# Fitting a minibinder to a NifU N-terminal domain

The binder covered a largely helical face of a bacterial NifU N-terminal domain-containing protein, from the NIF iron-sulfur cluster assembly system. This surface had a hydrophobic middle, charged side chains around its rim, and a strand and loop at one edge. All structures and binding outcomes here were computational estimates, and none was measured.

Target sequence: MAKHLGRMNGPDASSYVKGPCGDEMEFYLIINDSKIEEVNFFTGGCESTMACGEKASELVEGKSLDDALGISPKMIKDSLPSLSKEEGHCSILAVTALFRAIADYLLKP

Starting binder, 92 residues: DFLDKIEKIRKRFKSVEENPRENFDKAIKEMQKLVKKSMKKTKSKKARIAYLIFFKLLKNHGEFYDEFSDDQLFYLMDLLWESMKSIMEKVQ

Predicted complex (target, then binder):
């Protein structure tokens, strides 16, 4: 069960990314003192996309923004042994969507 | 000018059918060089933040592309381009 699945009302930052294959992912962040206190993701995608969003959330929850910008698609793939090679793009989508949410926060007026 | 140069690198990568892994590596390295150069020249705080994010994005995605198929490298390049474009629009 994905513990971080769901859209968030009133986040400090959010993102929406649509990949070339039509895959979509959203991230929502609550940030205090440059740390991610709460993170949620949303996707209507497959089980693999869901797992990658959840893993990305787990890796960055409670982390500073600088540490969160250190995660990679490889870290997600290594943490999900059931993810096939053909499903590797899901890890790319998740990390990209997370980085864009952090950018949304850091580039606010 | 930054986005124009990034798009030229992306178009070069996508126009070559042979050895996509080697061409991806060259494109990522060329983009990283451009990001570093642009970061040193800009006086804009917002632009500097965006370039830092771009450098980390290129590094984290570009260092482990051996883990991905050829089709996934094209997927990754398109996603990198769209992300840099979207983020740079927020700098203006």
């Amino acid at each position: 069960m994905a513990k971080h699945l769901g859209r968030m009302n009133g986040p400090d930052a959010s993102s929406y990314v649509k990949g070339p294959c039509g895959d979509e992912m959203e991230f929502y962040l609550i940030i205090n003192d440059s740390k991610i206190e709460e993170v949620n993701f949303f996707t209507g995608g497959c089980e693999s996309t869901m797992a990658c969003g959840e893993k990305a959330s787990e890796l960055v929850e409670g982390k500073s923004l600088d540490d969160a910008l250190g995660i990679s698609p490889k870290m997600i793939k290594d943490s999900l042994p059931s993810l096939s090679k053909e499903e590797g793009h899901c890890s790319i989508l998740a990390v990209t969507a997370l980085f864009r949410a952090i950018a949304d926060y850091l580039l606010k007026p | 000018d930054f986005l124009d140069k990034i798009e030229k690198i992306r178009k070069r990568f996508k126009s070559v059918e042979e050895n996509p892994r080697e061409n991806f590596d060259k494109a990522i390295k060329e983009m990283q060089k451009l990001v570093k150069k642009s970061m040193k020249k800009t006086k804009s705080k917002k632009a500097r933040i965006a370039y830092l994010i771009f450098f980390k994005l290129l590094k984290n995605h570009g260092e482990f592309y051996d883990e991905f198929s050829d089709d996934q490298l094209f997927y990754l390049m398109d996603l990198l381009w769209e992300s840099m474009k979207s983020i740079m629009e927020k700098v203006q």

The binder's third helix lay against target L69, F99 and A103, and its fourth crossed I92, T96 and R100. The loop between them reached target P73, K74 and K77. Every edit was made in the binder, and each mutant was compared with the working design, the best found up to that point.

## The two helices and their connecting loop

The first mutant combined I53F, L57Y and D78L, and its predicted binding was reduced. In the third helix, F53 added target L69 and F99 to isoleucine's contact with A103, while Y57 stayed against F99. L78 still met target P20. Binder N60 lost two-way packing with target S72, so the larger rings may have shifted the helix.

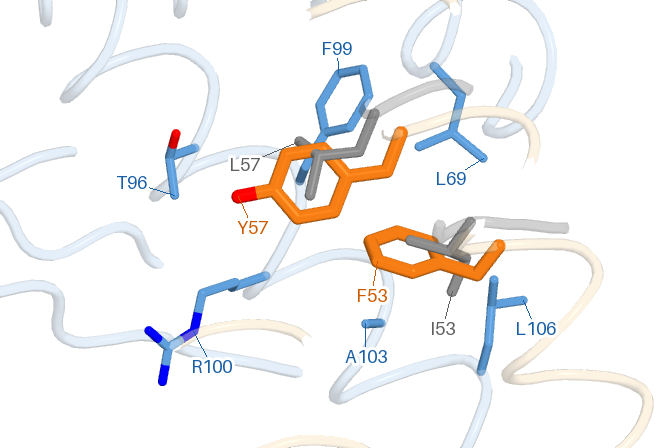
I53F and L57Y near target L69, F99 and A103, with old side chains gray, new ones orange and target residues blue. The close-ups each come from a single predicted structure, whose polar contacts are dashed; the text counts only contacts that most of the models share.

F64V, Q72Y and K90V together were inferior by the score. Loop residue V64 traded target S72 and K74 for P73. Y72 kept a hydrogen bond to the target's E86 backbone but lost the one to K85, and uncharged V90 gave up the salt bridge with target D104. Any of these losses could have contributed.

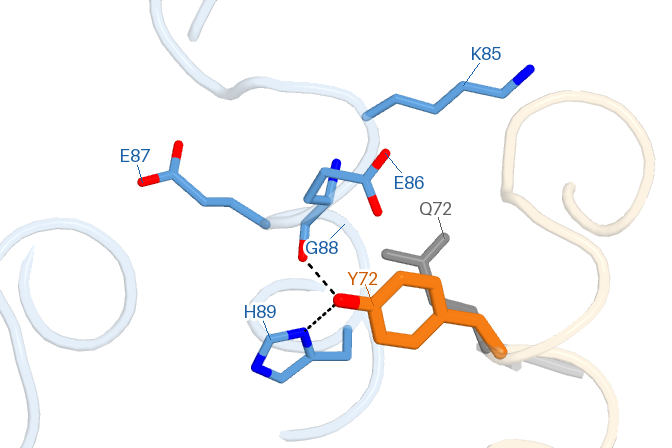
Q72Y beside target K85, E86 and H89.

With K56R, L57I and E82R, predicted binding was essentially unchanged. R56 gained a salt bridge with target D66 and hydrogen bonds to the D66 and L69 backbones. I57 remained on target F99, and R82 bonded to the K18 backbone. Such exposed polar bonds compete with water, which may explain the lack of benefit.

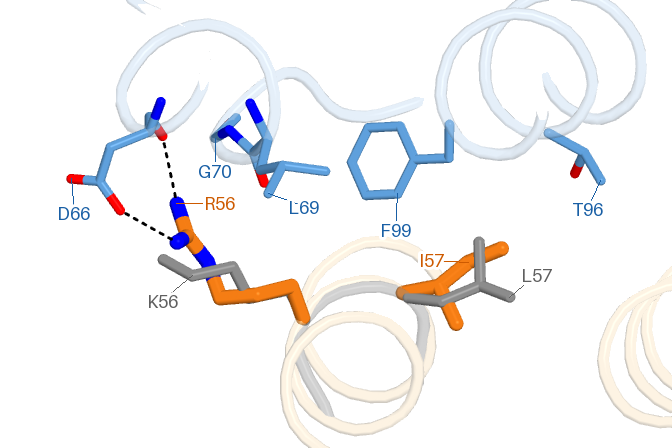
K56R and L57I near target D66, L69 and F99.

Pairing I53K with E82P greatly reduced predicted binding. K53 left target A103 and placed a charge among hydrophobic L69, F99 and L106. Position 82 had little contact to lose, but proline lacks the backbone hydrogen a helix needs. Either a poorly solvated charge or a distorted fourth helix could have been responsible.

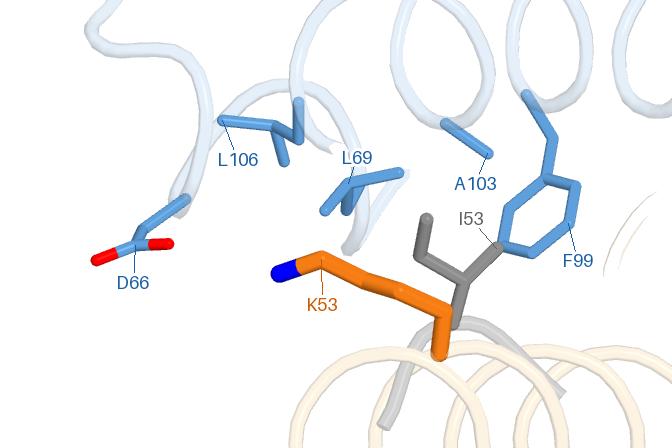
I53K among target L69, F99 and L106.

The mutant carrying N60R and F64K was about level by the score. Asparagine had bonded to the target's L69 and I71 backbones; the longer arginine bonded to those of L69 and G70 and extended to F99. Meanwhile K64 made no lasting contact, and binder E67 lost its salt bridge with target K74. Gains and losses may have cancelled.

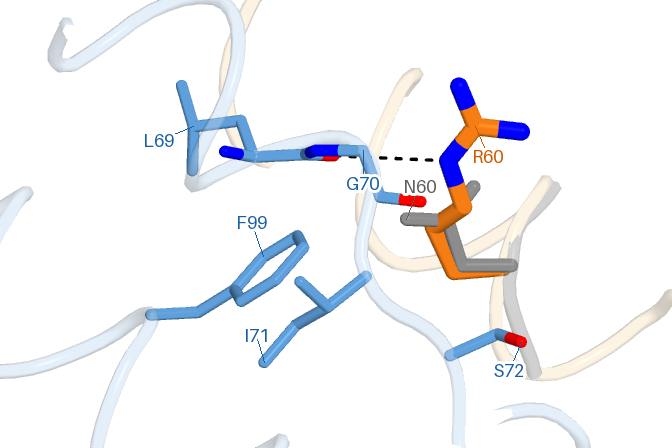
N60R along target L69, G70, I71, S72 and F99.

## The patch around target I92

F68M, L79K and S83Y gave a mutant that was far inferior by the score. Of phenylalanine's partners, target P73, K77, G88 and I92, methionine retained only I92. K79 abandoned the hydrophobic patch of target V17, I92, L93 and T96 to bond with the K18 backbone. Y83 gained contact with target F99, but that apparently could not offset the lost packing.

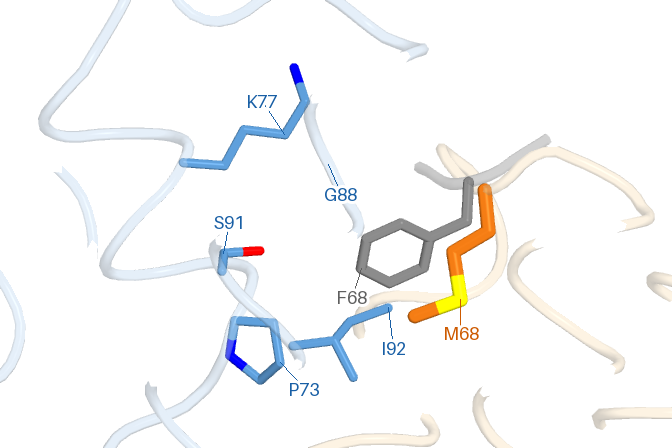
F68M near target P73, K77 and I92.

Predicted binding fell with Q72S and L79W. Serine lost glutamine's bonds to the target's K85 and E86 backbones. Tryptophan reached target G19 and H89 but left T96, while binder Y75 lost G19 and I92, suggesting that the big ring crowded its neighbour.

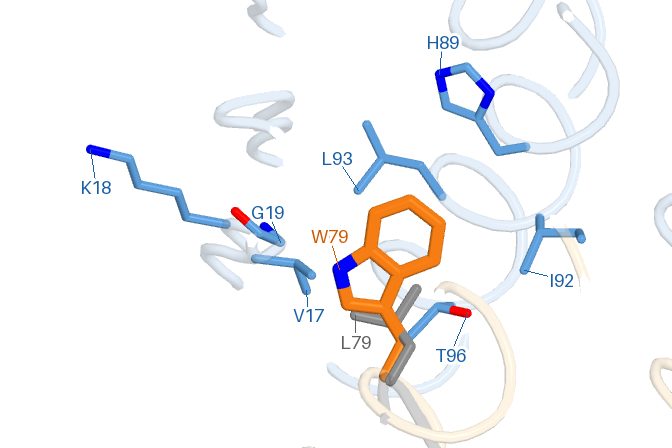
L79W against target V17, G19, H89 and I92.

L76G with L79V left predicted binding about the same. G76 scarcely reached target I92, which leucine had rested against, and V79 kept only T96. The fourth helix evidently tolerated less bulk here, even with a glycine, which usually destabilizes helices.

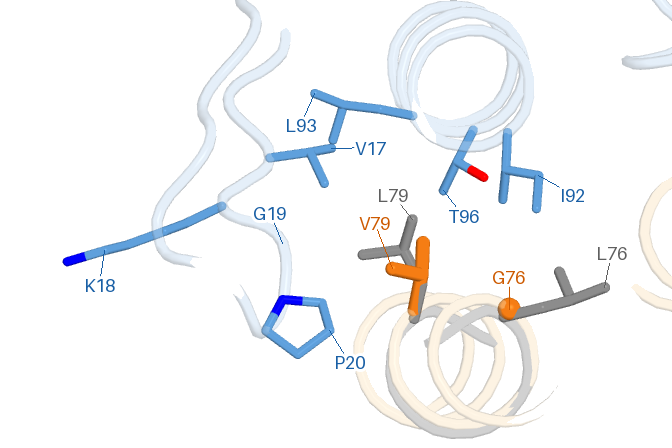
L79V and L76G facing target I92, L93 and T96.

## The rim near target P73 and the fourth helix

K56W, N60F and F68Q proved inferior by the score. W56 moved from target L69 to F99. F60 also met F99, but its ring could not replace asparagine's hydrogen bonds. Polar Q68 lost the loop's aromatic packing, and binder H61 lost its bond to target T96.

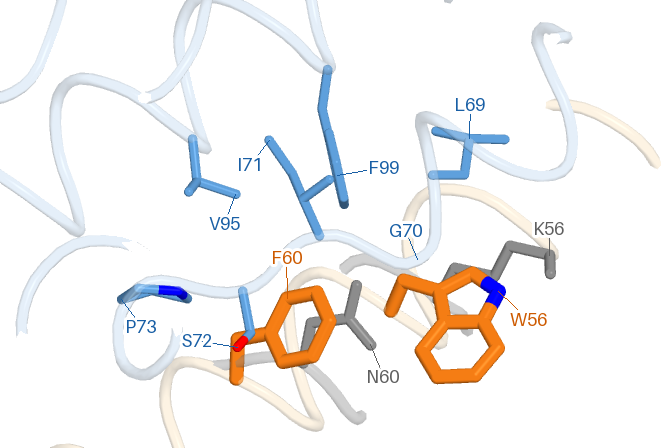
N60F and K56W near target L69, P73 and F99.

For E67Y with Q72R, predicted binding held steady. Y67 rested against target K77 in place of a salt bridge to K74 and a backbone bond to K77. R72 lost both bonds to the target backbone and only grazed C21. Those polar links appeared dispensable, though new packing by binder K56, L57 and N60 may have compensated.

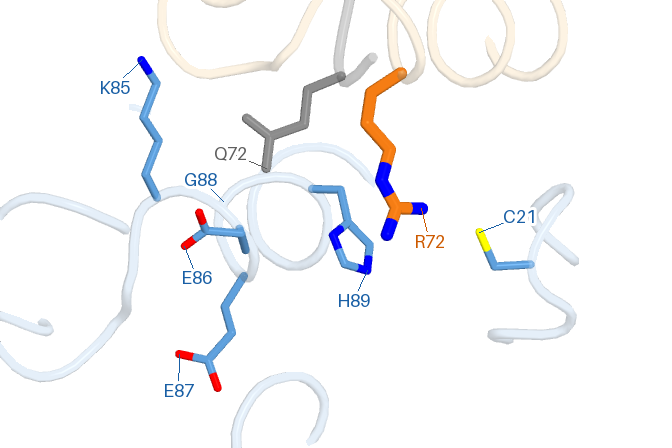
Q72R near target C21, K85 and E86.

F64W and S83E brought a large reduction in predicted binding. W64 kept target K74 but lost S72, while E83 turned serine's packing on R100 into a salt bridge and touched T96. Binder N60 and H61 lost hydrogen bonds to target L69 and T96, so the extra bulk may have unseated the third helix.

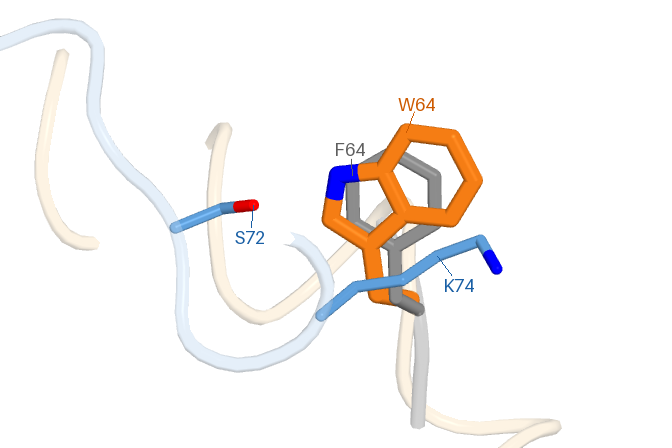
F64W beside target S72 and K74.

The combination of I49P, L79H and I87V was also far inferior by the score. P49 lost most of isoleucine's contact with target L106 and L107 and may have bent the third helix. H79 put a polar ring against target I92, L93 and T96, and V87 shifted from A103 to L107.

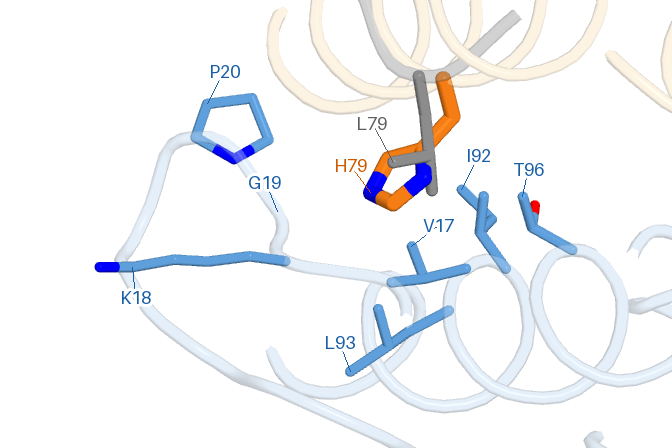
L79H over target I92, L93 and T96.

K56A, F68Y and L79I made no clear difference to predicted binding. A56 only brushed target L69, suggesting that lysine had contributed little. Y68 remained aromatic but kept just target I92, and I79 covered V17, L93 and T96. Like valine earlier, isoleucine seemed to supply the branched hydrocarbon this patch suited.

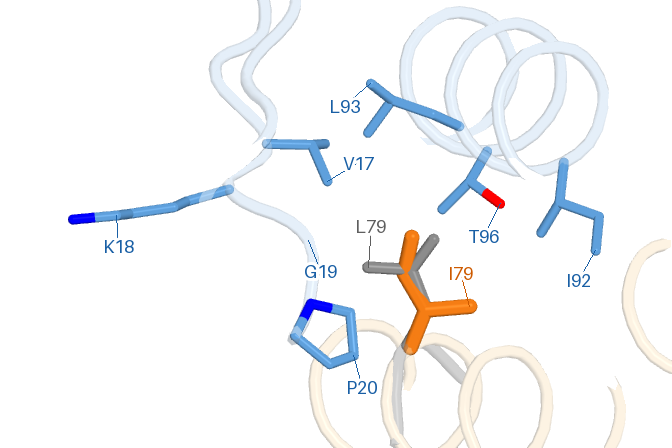
L79I against target V17, L93 and T96.

## The third helix, from target G70 to L107

N60R paired with L76A improved predicted binding. R60 gave up asparagine's backbone bonds in this model but spread over target G70, I71, S72 and F99. A76 still touched target I92, which binder H61 now reached too. The small, helix-favoring alanine may have let the surfaces settle together, although neither edit was tested alone. This mutant replaced the starting binder as the working design.

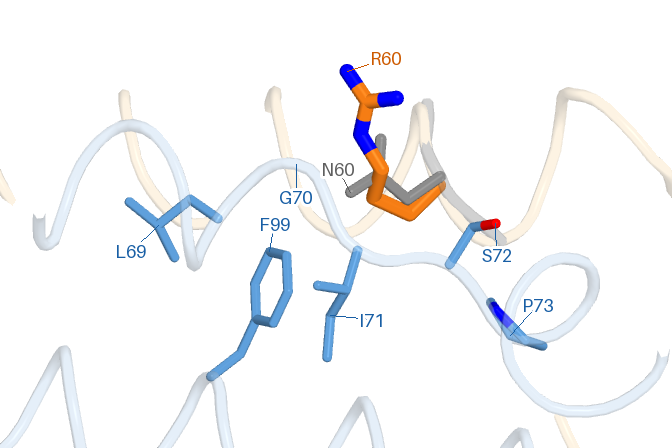
N60R across target G70, I71, S72 and F99.

Adding K46R, A47F and F64D gave a mutant superior by the score. R46 kept lysine's packing on target L107 and gained a hydrogen bond to its backbone. Position 47 had no persistent target contact before or after. D64 still lay against target K74, where a negative charge was plausibly helpful, though no salt bridge was modelled. All three edits joined the working design.

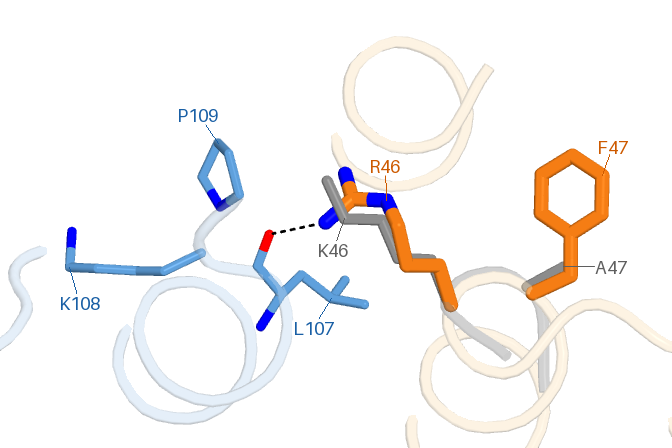
K46R and A47F near target L107, K108 and P109.

R60L, F68S and Q72S reduced predicted binding, and the working design was retained. L60 moved to target P73, V95 and F99, losing the bond arginine had by then formed to the L69 backbone. S68 bonded to target K77 but gave up packing on P73 and I92. S72 lost the bond to the target's K85 backbone, and binder H61 again lost its bond to T96.

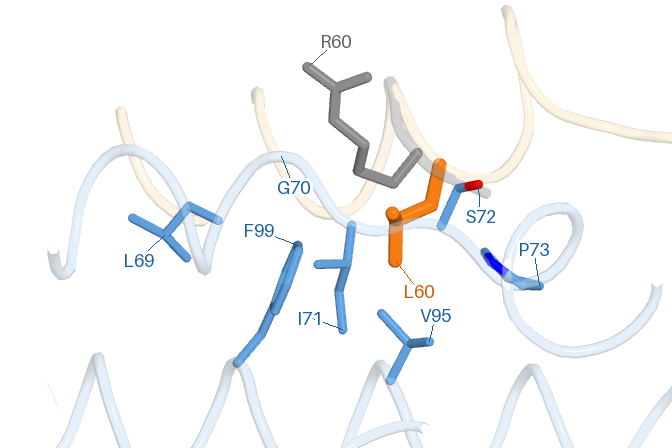
R60L near target P73, V95 and F99.

## The whole interface

The best design carried K46R, A47F, N60R, F64D and L76A. It was superior to the start by the score, and its interface was predicted with confidence.

Final binder: DFLDKIEKIRKRFKSVEENPRENFDKAIKEMQKLVKKSMKKTKSKRFRIAYLIFFKLLKRHGEDYDEFSDDQLFYAMDLLWESMKSIMEKVQ

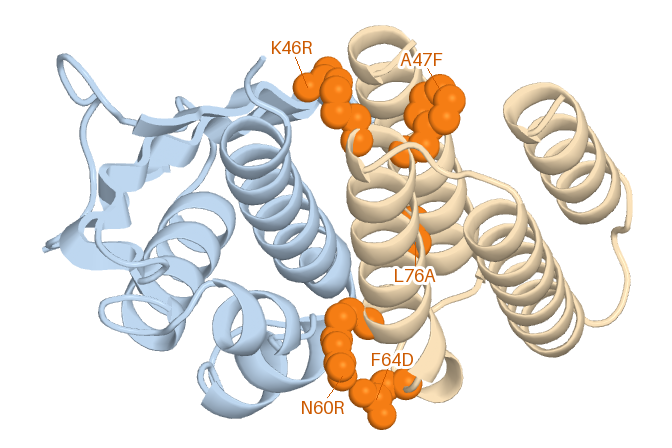
The final complex, with the target pale blue, the binder pale orange and the changed side chains as orange spheres.

Because edits always came in groups, preferences at single positions remained inferences. The predictions favored a hydrophobic centre of moderate bulk: binder I49, I53, L57 and I87 against target F99, A103, L106 and L107, with leucine, isoleucine or valine at binder position 79 over T96. Near target I92, they favored an aromatic ring at binder position 68 and accepted a small residue at 76.

Around that centre, they favored polar side chains: binder R60 along target G70 to S72, R46 at the L107 backbone and D64 beside K74. Binder H61 bonded to target T96, a link lost in several inferior mutants, while S83 and S86 faced R100 and K90 paired with D104. Binder positions 56 and 67 looked more permissive.

The predictions argued against proline within either contacting helix, lysine or large rings at binder positions 53 and 79, hydrophobic replacements at 60 and larger residues at 83. Extra salt bridges alone were no assurance of improved predicted binding.